Scientist: The target is the 4Fe-4S ferredoxin iron-sulfur binding domain-containing protein from Thermodesulfobium, possibly just one domain of it: MRLKINPKKCIGCQKCMDACKEINNSPESRIFISKNESTESFKITYCTMCGICEKVCPVKAIDRRKGVIDINPDACVGCKTCYYMCPFGAIEMISRQSTHYVKIIAQKCNLCEKNNFVAACAQACPTEAIVQAAAISTE

The starting nanobody, numbered sequentially, is: QVQLQESGGGLVQAGGSLRLSCAASGSSIEDLLMGWYRQAPGKQRELVAVILLTKIFYADSVKGRFTISRDNAKNTVYLQMDSLRPEDTAVYYCNADGYEEEYRQYWGQGTQVTVSS

The predicted pose of the binder on its target:
């Protein structure tokens, strides 16, 4: 289910970011491509589903279900603890306008839950720099 | 598969110190989310500290008194507990979050820490 990343195959086309925005109907991607200009190489910033953010959230807004770590945007209070604690840089703080007022919340990849956990970024990648591993069955 | 064994618990006077060890076997802990939890009688198990790569987090109740550390060569996680208080009395559990094994969690058997006033 989780993503497997080989940055040496990345060509920087950013189709993964576009697919992530589209499937989530969001102007902000949850996977990011950056270029190291000096080496002409690319870095792919993504969530490994390690779970540290879930353990440190002071309001229990982050849950683990079937190996997927997800943030409940209604419960998030914008404290940034998970943002600072993520060793991979895979959490962003965003403005949310789902109600009549704006608040700042954390956002991260949830492995495309609303797409039945079929990762749009992996489907869009033309070089297989991003692939989705089959779930390891324990059931 | 990771197997965890805690050691270093015991009876200590308030203001004293203990160092807990969590020896891991079966797999390397280097890239795992490692942590210490505790459970006092009649209470729920609570987070004490976690470590993942360079990131360390402490519960507010222990911050400044406890130090988590990891020795990857010994495949061991430590909890240095200083300035102990009677409210620190609990069974302390080591935890590994086995990301490679589809997010399985592994727990040690626990070690008793008793702080007398």
């Amino acid at each position: 289910m989780r993503l497997k990343i080989n940055p040496k195959k990345c060509i920087g086309c950013q189709k993964c970011m576009d697919a992530c925005k589209e499937i989530n109907n969001s102007p902000e991607s949850r996977i990011f491509i950056s270029k190291n200009e000096s080496t002409e190489s690319f870095k792919i910033t993504y969530c490994t589903m390690c779970g540290i953010c879930e353990k440190v959230c002071p309001v229990k807004a982050i849950d683990r279900r079937k190996g997927v770590i997800d943030i409940n945007p209604d419960a998030c209070v914008g404290c940034k603890t998970c943002y600072y604690m993520c060793p991979f840089g895979a959490i962003e703080m965003i403005s949310r306008q789902s109600t009549h007022y704006v608040k700042i919340i954390a956002q991260k990849c949830n492995l495309c839950e609303k797409n039945n956990f079929v990762a749009a970024c992996a489907q869009a990648c033309p070089t297989e720099a991003i692939v989705q591993a089959a779930a390891i069955s324990t059931e | 598969q990771v197997q965890l064994q805690e050691s270093g618990g015991g009876l200590v006077q308030a203001g004293g110190s203990l160092r807990l060890s969590c020896a891991a076997s079966g797999s390397s802990i280097e890239d795992l989310l490692m942590g210490w939890y505790r459970q006092a009688p009649g209470k729920q198990r609570e987070l004490v500290a976690v470590i993942l790569l360079t990131k360390i987090f402490y519960a507010d109740s222990v911050k400044g008194r406890f130090t988590i550390s990891r020795d990857n060569a010994k495949n061991t996680v430590y909890l240095q507990m200083d300035s102990l208080r009677p409210e620190d009395t609990a069974v302390y559990y080591c935890n590994a979050d086995g990301y490679e094994e589809e997010y399985r969690q592994y727990w040690g058997q626990g070690t008793q820490v008793t702080v007398s006033s």

Colleague: Every structure and outcome here is computed, so the rankings reflect predictions rather than measured affinities.

Scientist: What does p.Tyr99Arg/p.Glu102Gly do in the nanobody's CDR3?

Colleague: Predicted binding is reduced. Tyr99 rests against target Thr48 and Cys50. Arginine keeps Thr48 and makes a backbone hydrogen bond to target Arg2, but brings two positive charges together. Glycine gives up Glu102's contact with target Ile136. Either mutation could be responsible, and the starting design remains the baseline.

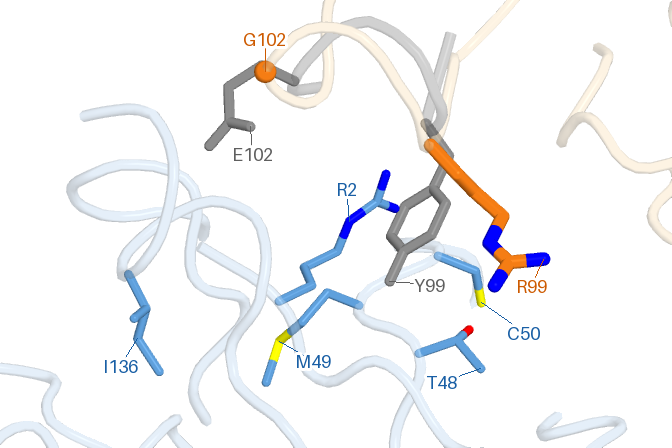
Close-up of p.Tyr99Arg/p.Glu102Gly near target Arg2, Thr48, Cys50 and Ile136, with old side chains gray, new ones orange and target residues blue. The close-ups each come from a single predicted structure, whose polar contacts are dashed; a bond that most other predictions lack is treated as absent in the text.

Scientist: And p.Lys55Met, in CDR2?

Colleague: It ranks lower. Methionine still lies against target Met85 and Pro87, but lacks the amino group that hydrogen-bonds to the backbone of target Tyr84. That bond probably matters, although binder Tyr103 also shifts from target Arg64 to Arg2.

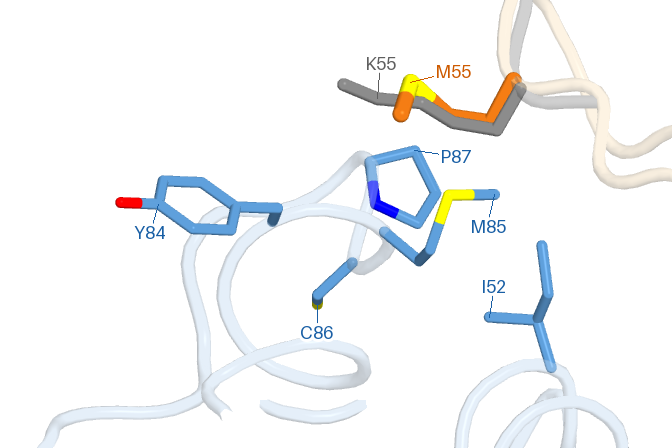
The p.Lys55Met site with target Tyr84, Met85 and Pro87.

Scientist: What about p.Lys55Asp/p.Asp97Glu/p.Tyr99Thr, spanning CDR2 and CDR3?

Colleague: Predicted binding is greatly reduced, and no reliable complex emerges. Aspartate cannot donate the bond to target Tyr84, glutamate lengthens the side chain paired with target Arg64, and threonine removes the ring beside target Cys50. Their effects can't be separated.

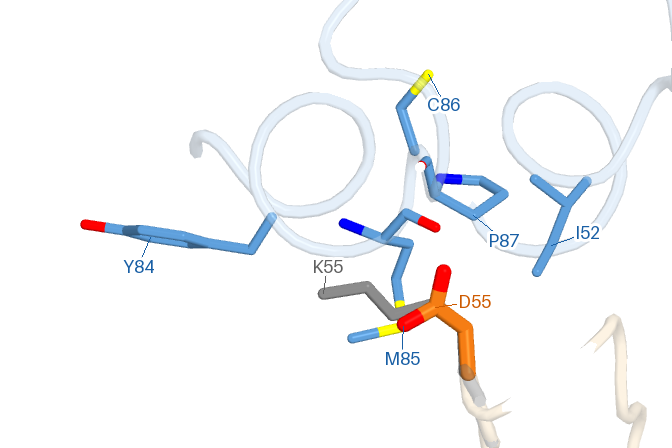
The p.Lys55Asp variant overlaid on the earlier pose, near target Tyr84, Met85 and Pro87.

Scientist: Suppose CDR1 changes too, in p.Leu33Ala/p.Asp97Glu?

Colleague: This underperforms badly in silico, with its placement uncertain. Leu33 covers target Gly51, Ile52 and Lys55, a patch alanine is probably too short to fill. Glutamate may also disturb the salt bridge to target Arg64.

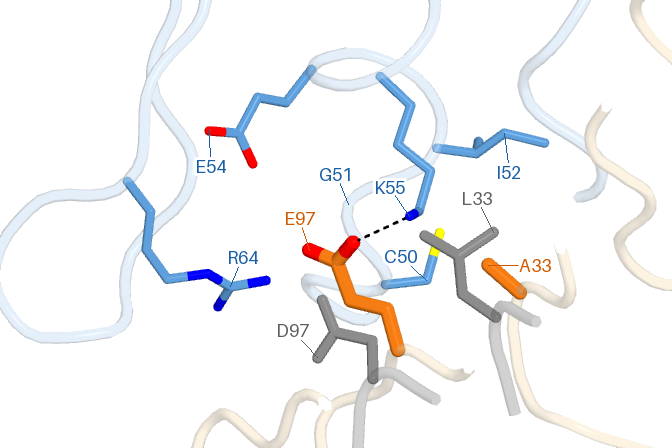
Close-up of p.Leu33Ala/p.Asp97Glu with target Gly51, Ile52, Lys55 and Arg64.

Scientist: How does p.Thr54Asp/p.Asn95Asp/p.Glu100Leu fare?

Colleague: Predicted binding is improved, making this the baseline. In CDR3, Asn95 only grazes target Lys55, whereas the similarly sized, negative Asp95 forms a salt bridge with it. That is a plausible cause, though not an isolated one. CDR2's position 54 gains a faint contact with target Pro87, and position 100 stays at the fringe of target Arg2.

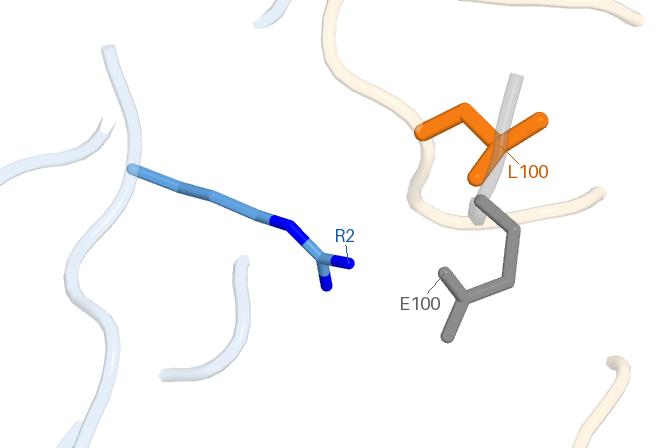
The p.Glu100Leu site beside target Arg2.

Scientist: What happens with p.Leu52Met/p.Leu53Trp in CDR2?

Colleague: The pair ranks lower. Met52 keeps target Cys50 but trades Leu52's contacts with target Ile52 and Pro87 for Phe88. Trp53 meets target Pro87 and Phe88, just as leucine does. The leucines may simply fit this nonpolar surface more closely.

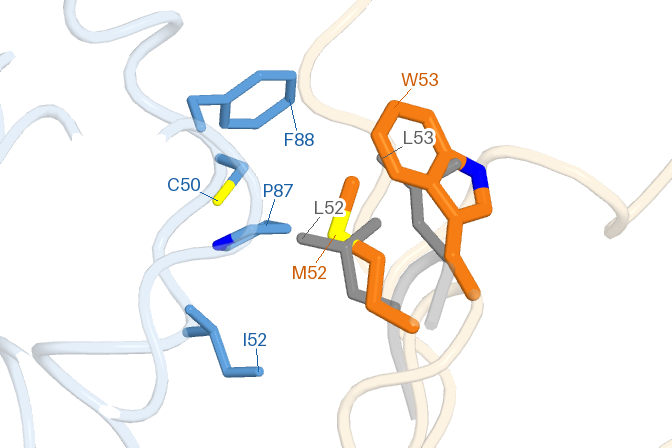
Close-up of p.Leu52Met/p.Leu53Trp with target Cys50, Ile52, Pro87 and Phe88.

Scientist: Back in CDR3, what about p.Tyr99Ile/p.Gln105Arg?

Colleague: It outperforms the baseline in silico and replaces it. The contacts don't explain why. Ile99 loses tyrosine's packing against target Thr48, Met49 and Cys50 and merely brushes Arg2. Where glutamine skims target Lys55, Arg105 brings a like charge. Binder Tyr103 does gain contact with target Arg2.

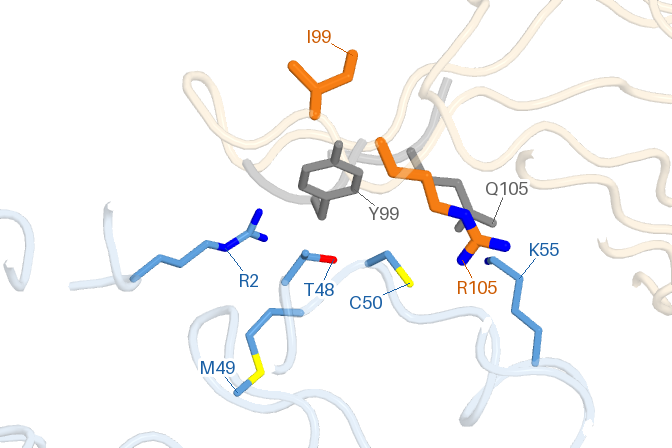
Close-up of p.Tyr99Ile/p.Gln105Arg with target Arg2, Thr48, Met49, Cys50 and Lys55.

Scientist: And p.Ile56Pro/p.Ile99Thr?

Colleague: It ranks far lower, without a dependable pose. Both isoleucines are peripheral, 56 near target Met85 and 99 near target Arg2. Proline might distort the CDR2 backbone between binder Lys55 and Phe57, but threonine could also contribute.

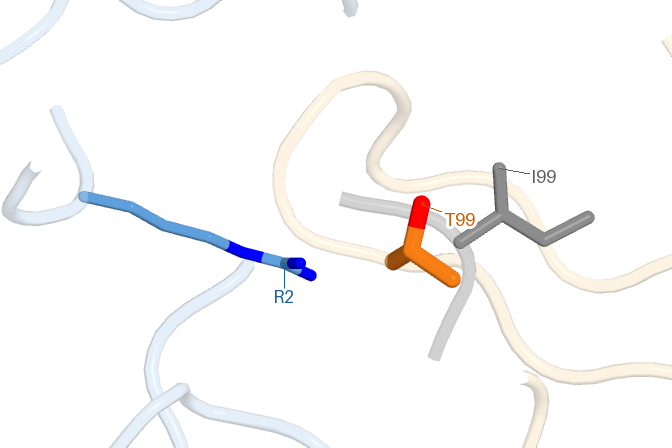
The p.Ile99Thr site near target Arg2.

Scientist: What do tryptophans do in CDR1 and CDR3, with p.Leu33Trp/p.Tyr103Trp?

Colleague: Predicted binding is sharply reduced, and the model cannot place the nanobody confidently. Leu33 already sits against target Gly51, Ile52 and Lys55, so a double ring may crowd that spot. Tyr103, which leans on target Arg2, grows too, leaving the cause open.

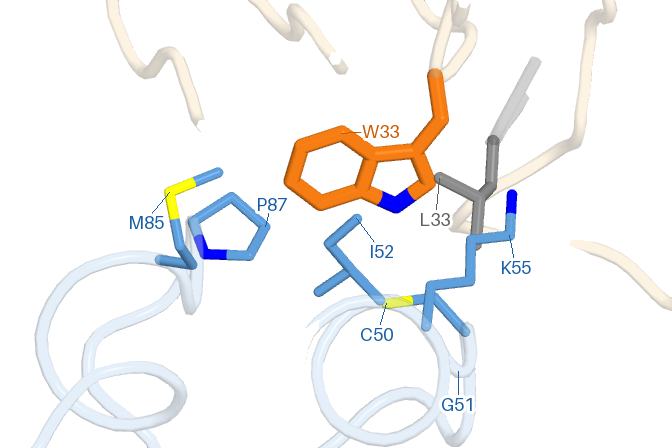
The p.Leu33Trp site with target Gly51, Ile52 and Lys55.

Scientist: How about p.Leu53Asp/p.Asp95Ala/p.Arg105Ala?

Colleague: This ranks much lower, with no trustworthy binding mode. Aspartate puts a charge where Leu53 meets nonpolar target Pro87 and Phe88, and Ala95 cannot form the salt bridge to target Lys55. Any relief from removing Arg105's like charge appears insufficient.

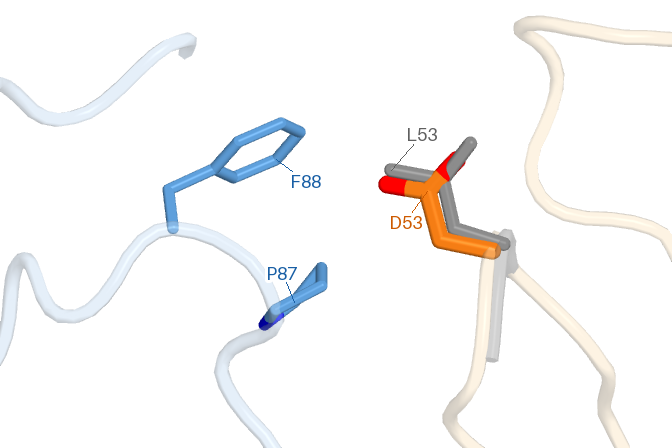
The p.Leu53Asp variant superimposed on the earlier pose, beside target Pro87 and Phe88.

Scientist: What does p.Gly98Val do alone in CDR3?

Colleague: It ranks higher and becomes the baseline. Glycine lightly touches target Arg2 and Cys50, while valine has no stable contact, so it may act by restricting the loop's shape. Binder Ile99 now packs against target Arg2 and Cys50, and Tyr103 moves from target Arg2 to Arg64. Binder Asp97 loses its salt bridge to target Arg64 and its packing against target Lys55.

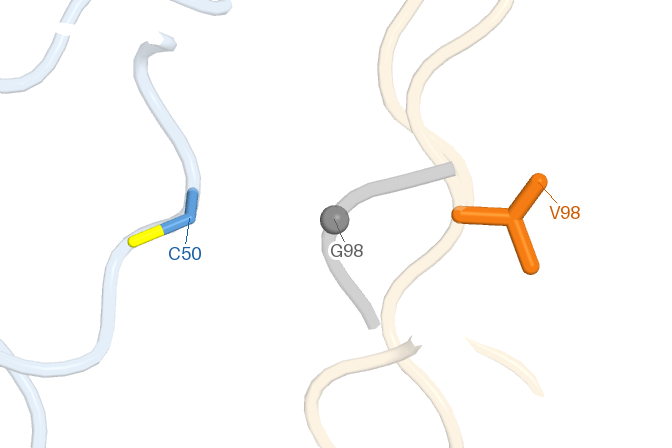
The p.Gly98Val site near target Cys50.

Scientist: And p.Leu52Phe in CDR2?

Colleague: Predicted binding is essentially unchanged, so leucine stays. The ring retains target Cys50, Ile52 and Pro87 and adds Phe88. Binder Val50 gains target Lys55, while Ile99 loses target Cys50. The site seems to tolerate a larger hydrophobic group without rewarding it.

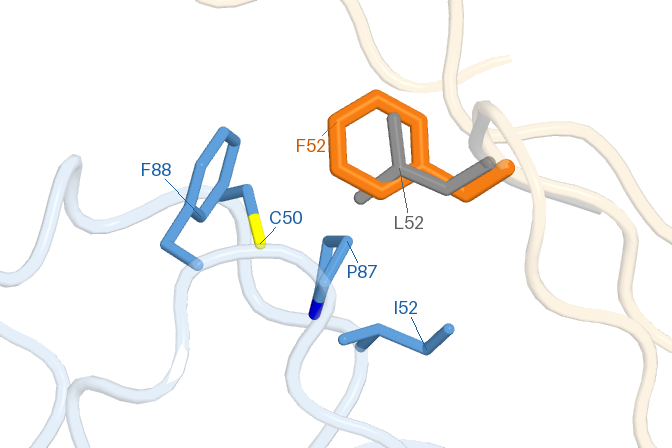
Close-up of p.Leu52Phe with target Cys50, Ile52, Pro87 and Phe88.

Scientist: What about p.Tyr103Leu in CDR3?

Colleague: It underperforms by a wide margin in silico. Leucine still touches target Arg64 and adds Ile69, and binder Asp97 regains its bridge to Arg64, though Ile99 loses target Arg2. Those contacts hardly explain such a drop. Perhaps tyrosine's flat ring suits the arginine better or supports the loop.

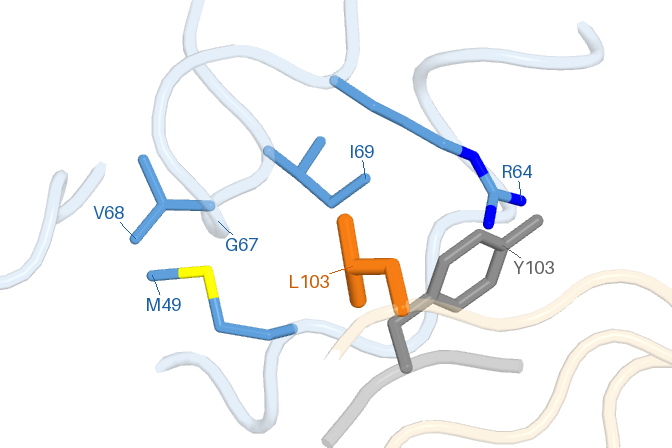
The p.Tyr103Leu site with target Arg64 and Ile69.

Scientist: How does p.Phe57Leu/p.Leu100Ile compare?

Colleague: Predicted binding is reduced, although both positions keep their partners. CDR2's Leu57 still meets target Val56 and Met85, and CDR3's Ile100 preserves the backbone hydrogen bond to target Arg2. Leucine may cover less surface than the ring, or isoleucine's branching may strain the loop.

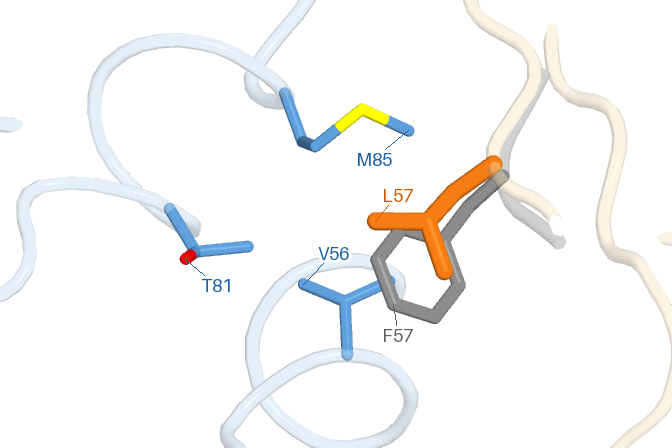
Close-up of p.Phe57Leu with target Val56, Thr81 and Met85.

Scientist: And p.Ile56Met in CDR2?

Colleague: It ranks about level, and the baseline stands. Either side chain only skims target Met85, which probably explains the tolerance. Binder Leu52 picks up target Phe88 without evident benefit.

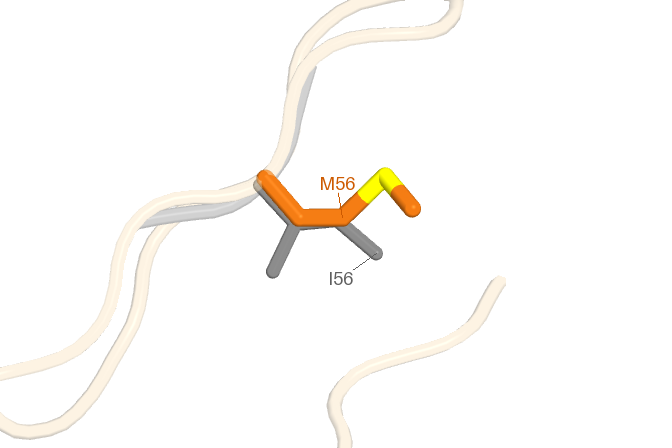
The p.Ile56Met site, with no target residue near enough to draw.

Scientist: What comes of p.Leu53Met/p.Asp97Thr/p.Leu100Lys?

Colleague: The combination ranks lower. Met53 keeps target Pro87 and Phe88. However, Asp97 pairs with target Lys55 in this baseline, and neutral threonine loses that salt bridge. Lys100 brings positive charge near target Arg2, and the backbone bond to it passes to binder Glu101. Less favorable electrostatics is a reasonable guess.

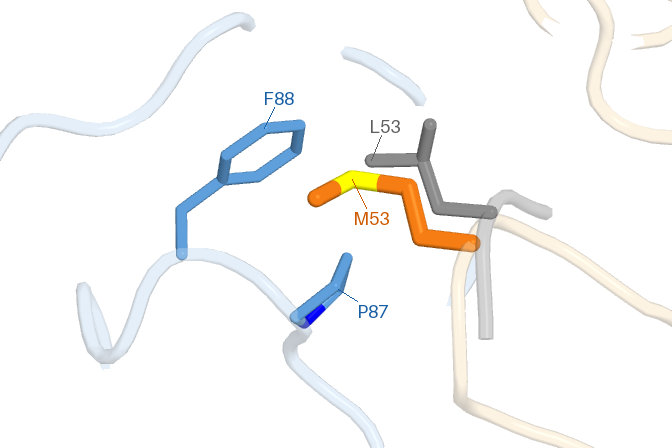
The p.Leu53Met site beside target Pro87 and Phe88.

Scientist: What about p.Ile29Val/p.Ile99Tyr, in CDR1 and CDR3?

Colleague: Predicted binding is improved, and both mutations carry forward. Position 29 has no lasting target contact either way. Tyr99 gives up isoleucine's contacts with target Arg2 but spans Thr48, Cys50 and Phe88. Binder Leu52, Lys55 and Phe57 also gain target Phe88, Cys86 and Thr81, respectively. The ring may suit the loop now that Val98 is present, though Val29 could contribute.

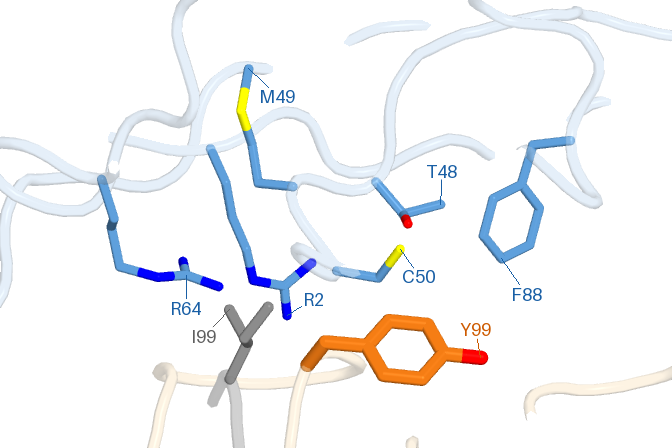
Close-up of p.Ile99Tyr with target Arg2, Thr48, Cys50 and Phe88.

Scientist: And p.Val50Phe in CDR2?

Colleague: It ranks far lower. Valine touches only target Ile52, while phenylalanine also reaches target Lys55, Val56 and Met85. Yet binder Leu52, Lys55 and Phe57 lose the contacts they just gained, suggesting that the ring wedges the surfaces apart.

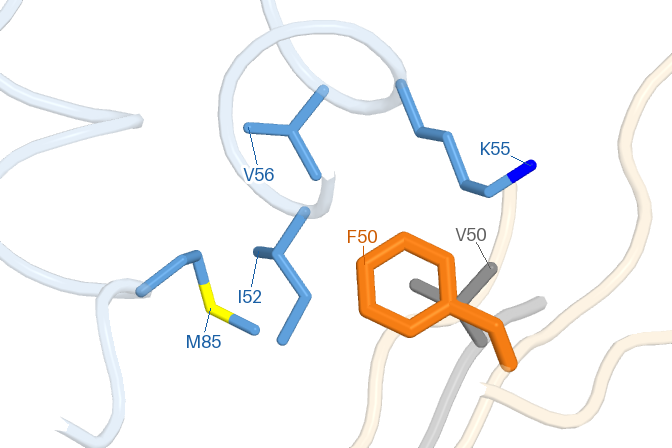
Close-up of p.Val50Phe with target Ile52, Lys55, Val56 and Met85.

Scientist: Which design is best overall?

Colleague: The one carrying p.Ile29Val/p.Thr54Asp/p.Asn95Asp/p.Gly98Val/p.Glu100Leu/p.Gln105Arg, with Tyr99 restored. It ranks far above the start and has a confidently predicted interface: QVQLQESGGGLVQAGGSLRLSCAASGSSVEDLLMGWYRQAPGKQRELVAVILLDKIFYADSVKGRFTISRDNAKNTVYLQMDSLRPEDTAVYYCDADVYLEEYRRYWGQGTQVTVSS

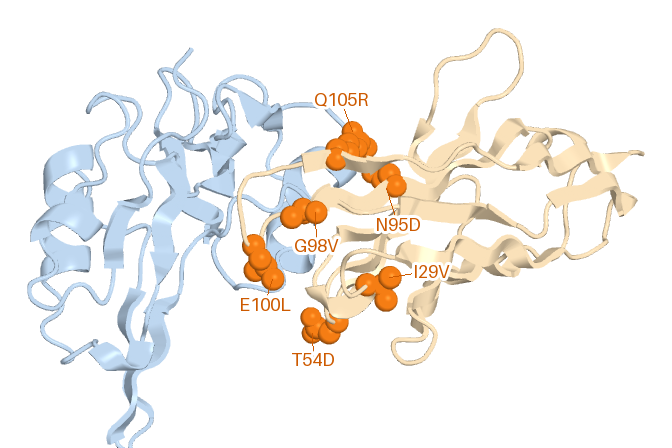
The whole final complex, target pale blue and binder pale orange, with side chains that differ from the start as orange spheres.

Scientist: So what does this target want from a binder?

Colleague: The predictions favor a closely fitted hydrophobic surface with a few polar anchors. Binder Leu33 and a small Val50 cover target Ile52, Leu52 and Leu53 meet the loop bearing target Pro87 and Phe88, and Phe57 lies against target Val56, Thr81 and Met85. Binder Lys55 donates a hydrogen bond to the backbone of target Tyr84. Target Lys55 is met by the acidic Asp95 and Asp97 and a hydrogen bond from framework Tyr37.

In CDR3, they favor valine over glycine at 98, tyrosine at 103 against target Arg64, and, in this final loop, tyrosine at 99 beside target Cys50. They argue against bulk at binder position 50, methionine at 55 and leucine at 103. On weaker evidence from combined mutations, they also disfavor resizing Leu33, charge at 53, proline at 56, threonine at 99 and positive side chains near target Arg2. Extra contacts alone do not reliably improve predicted binding.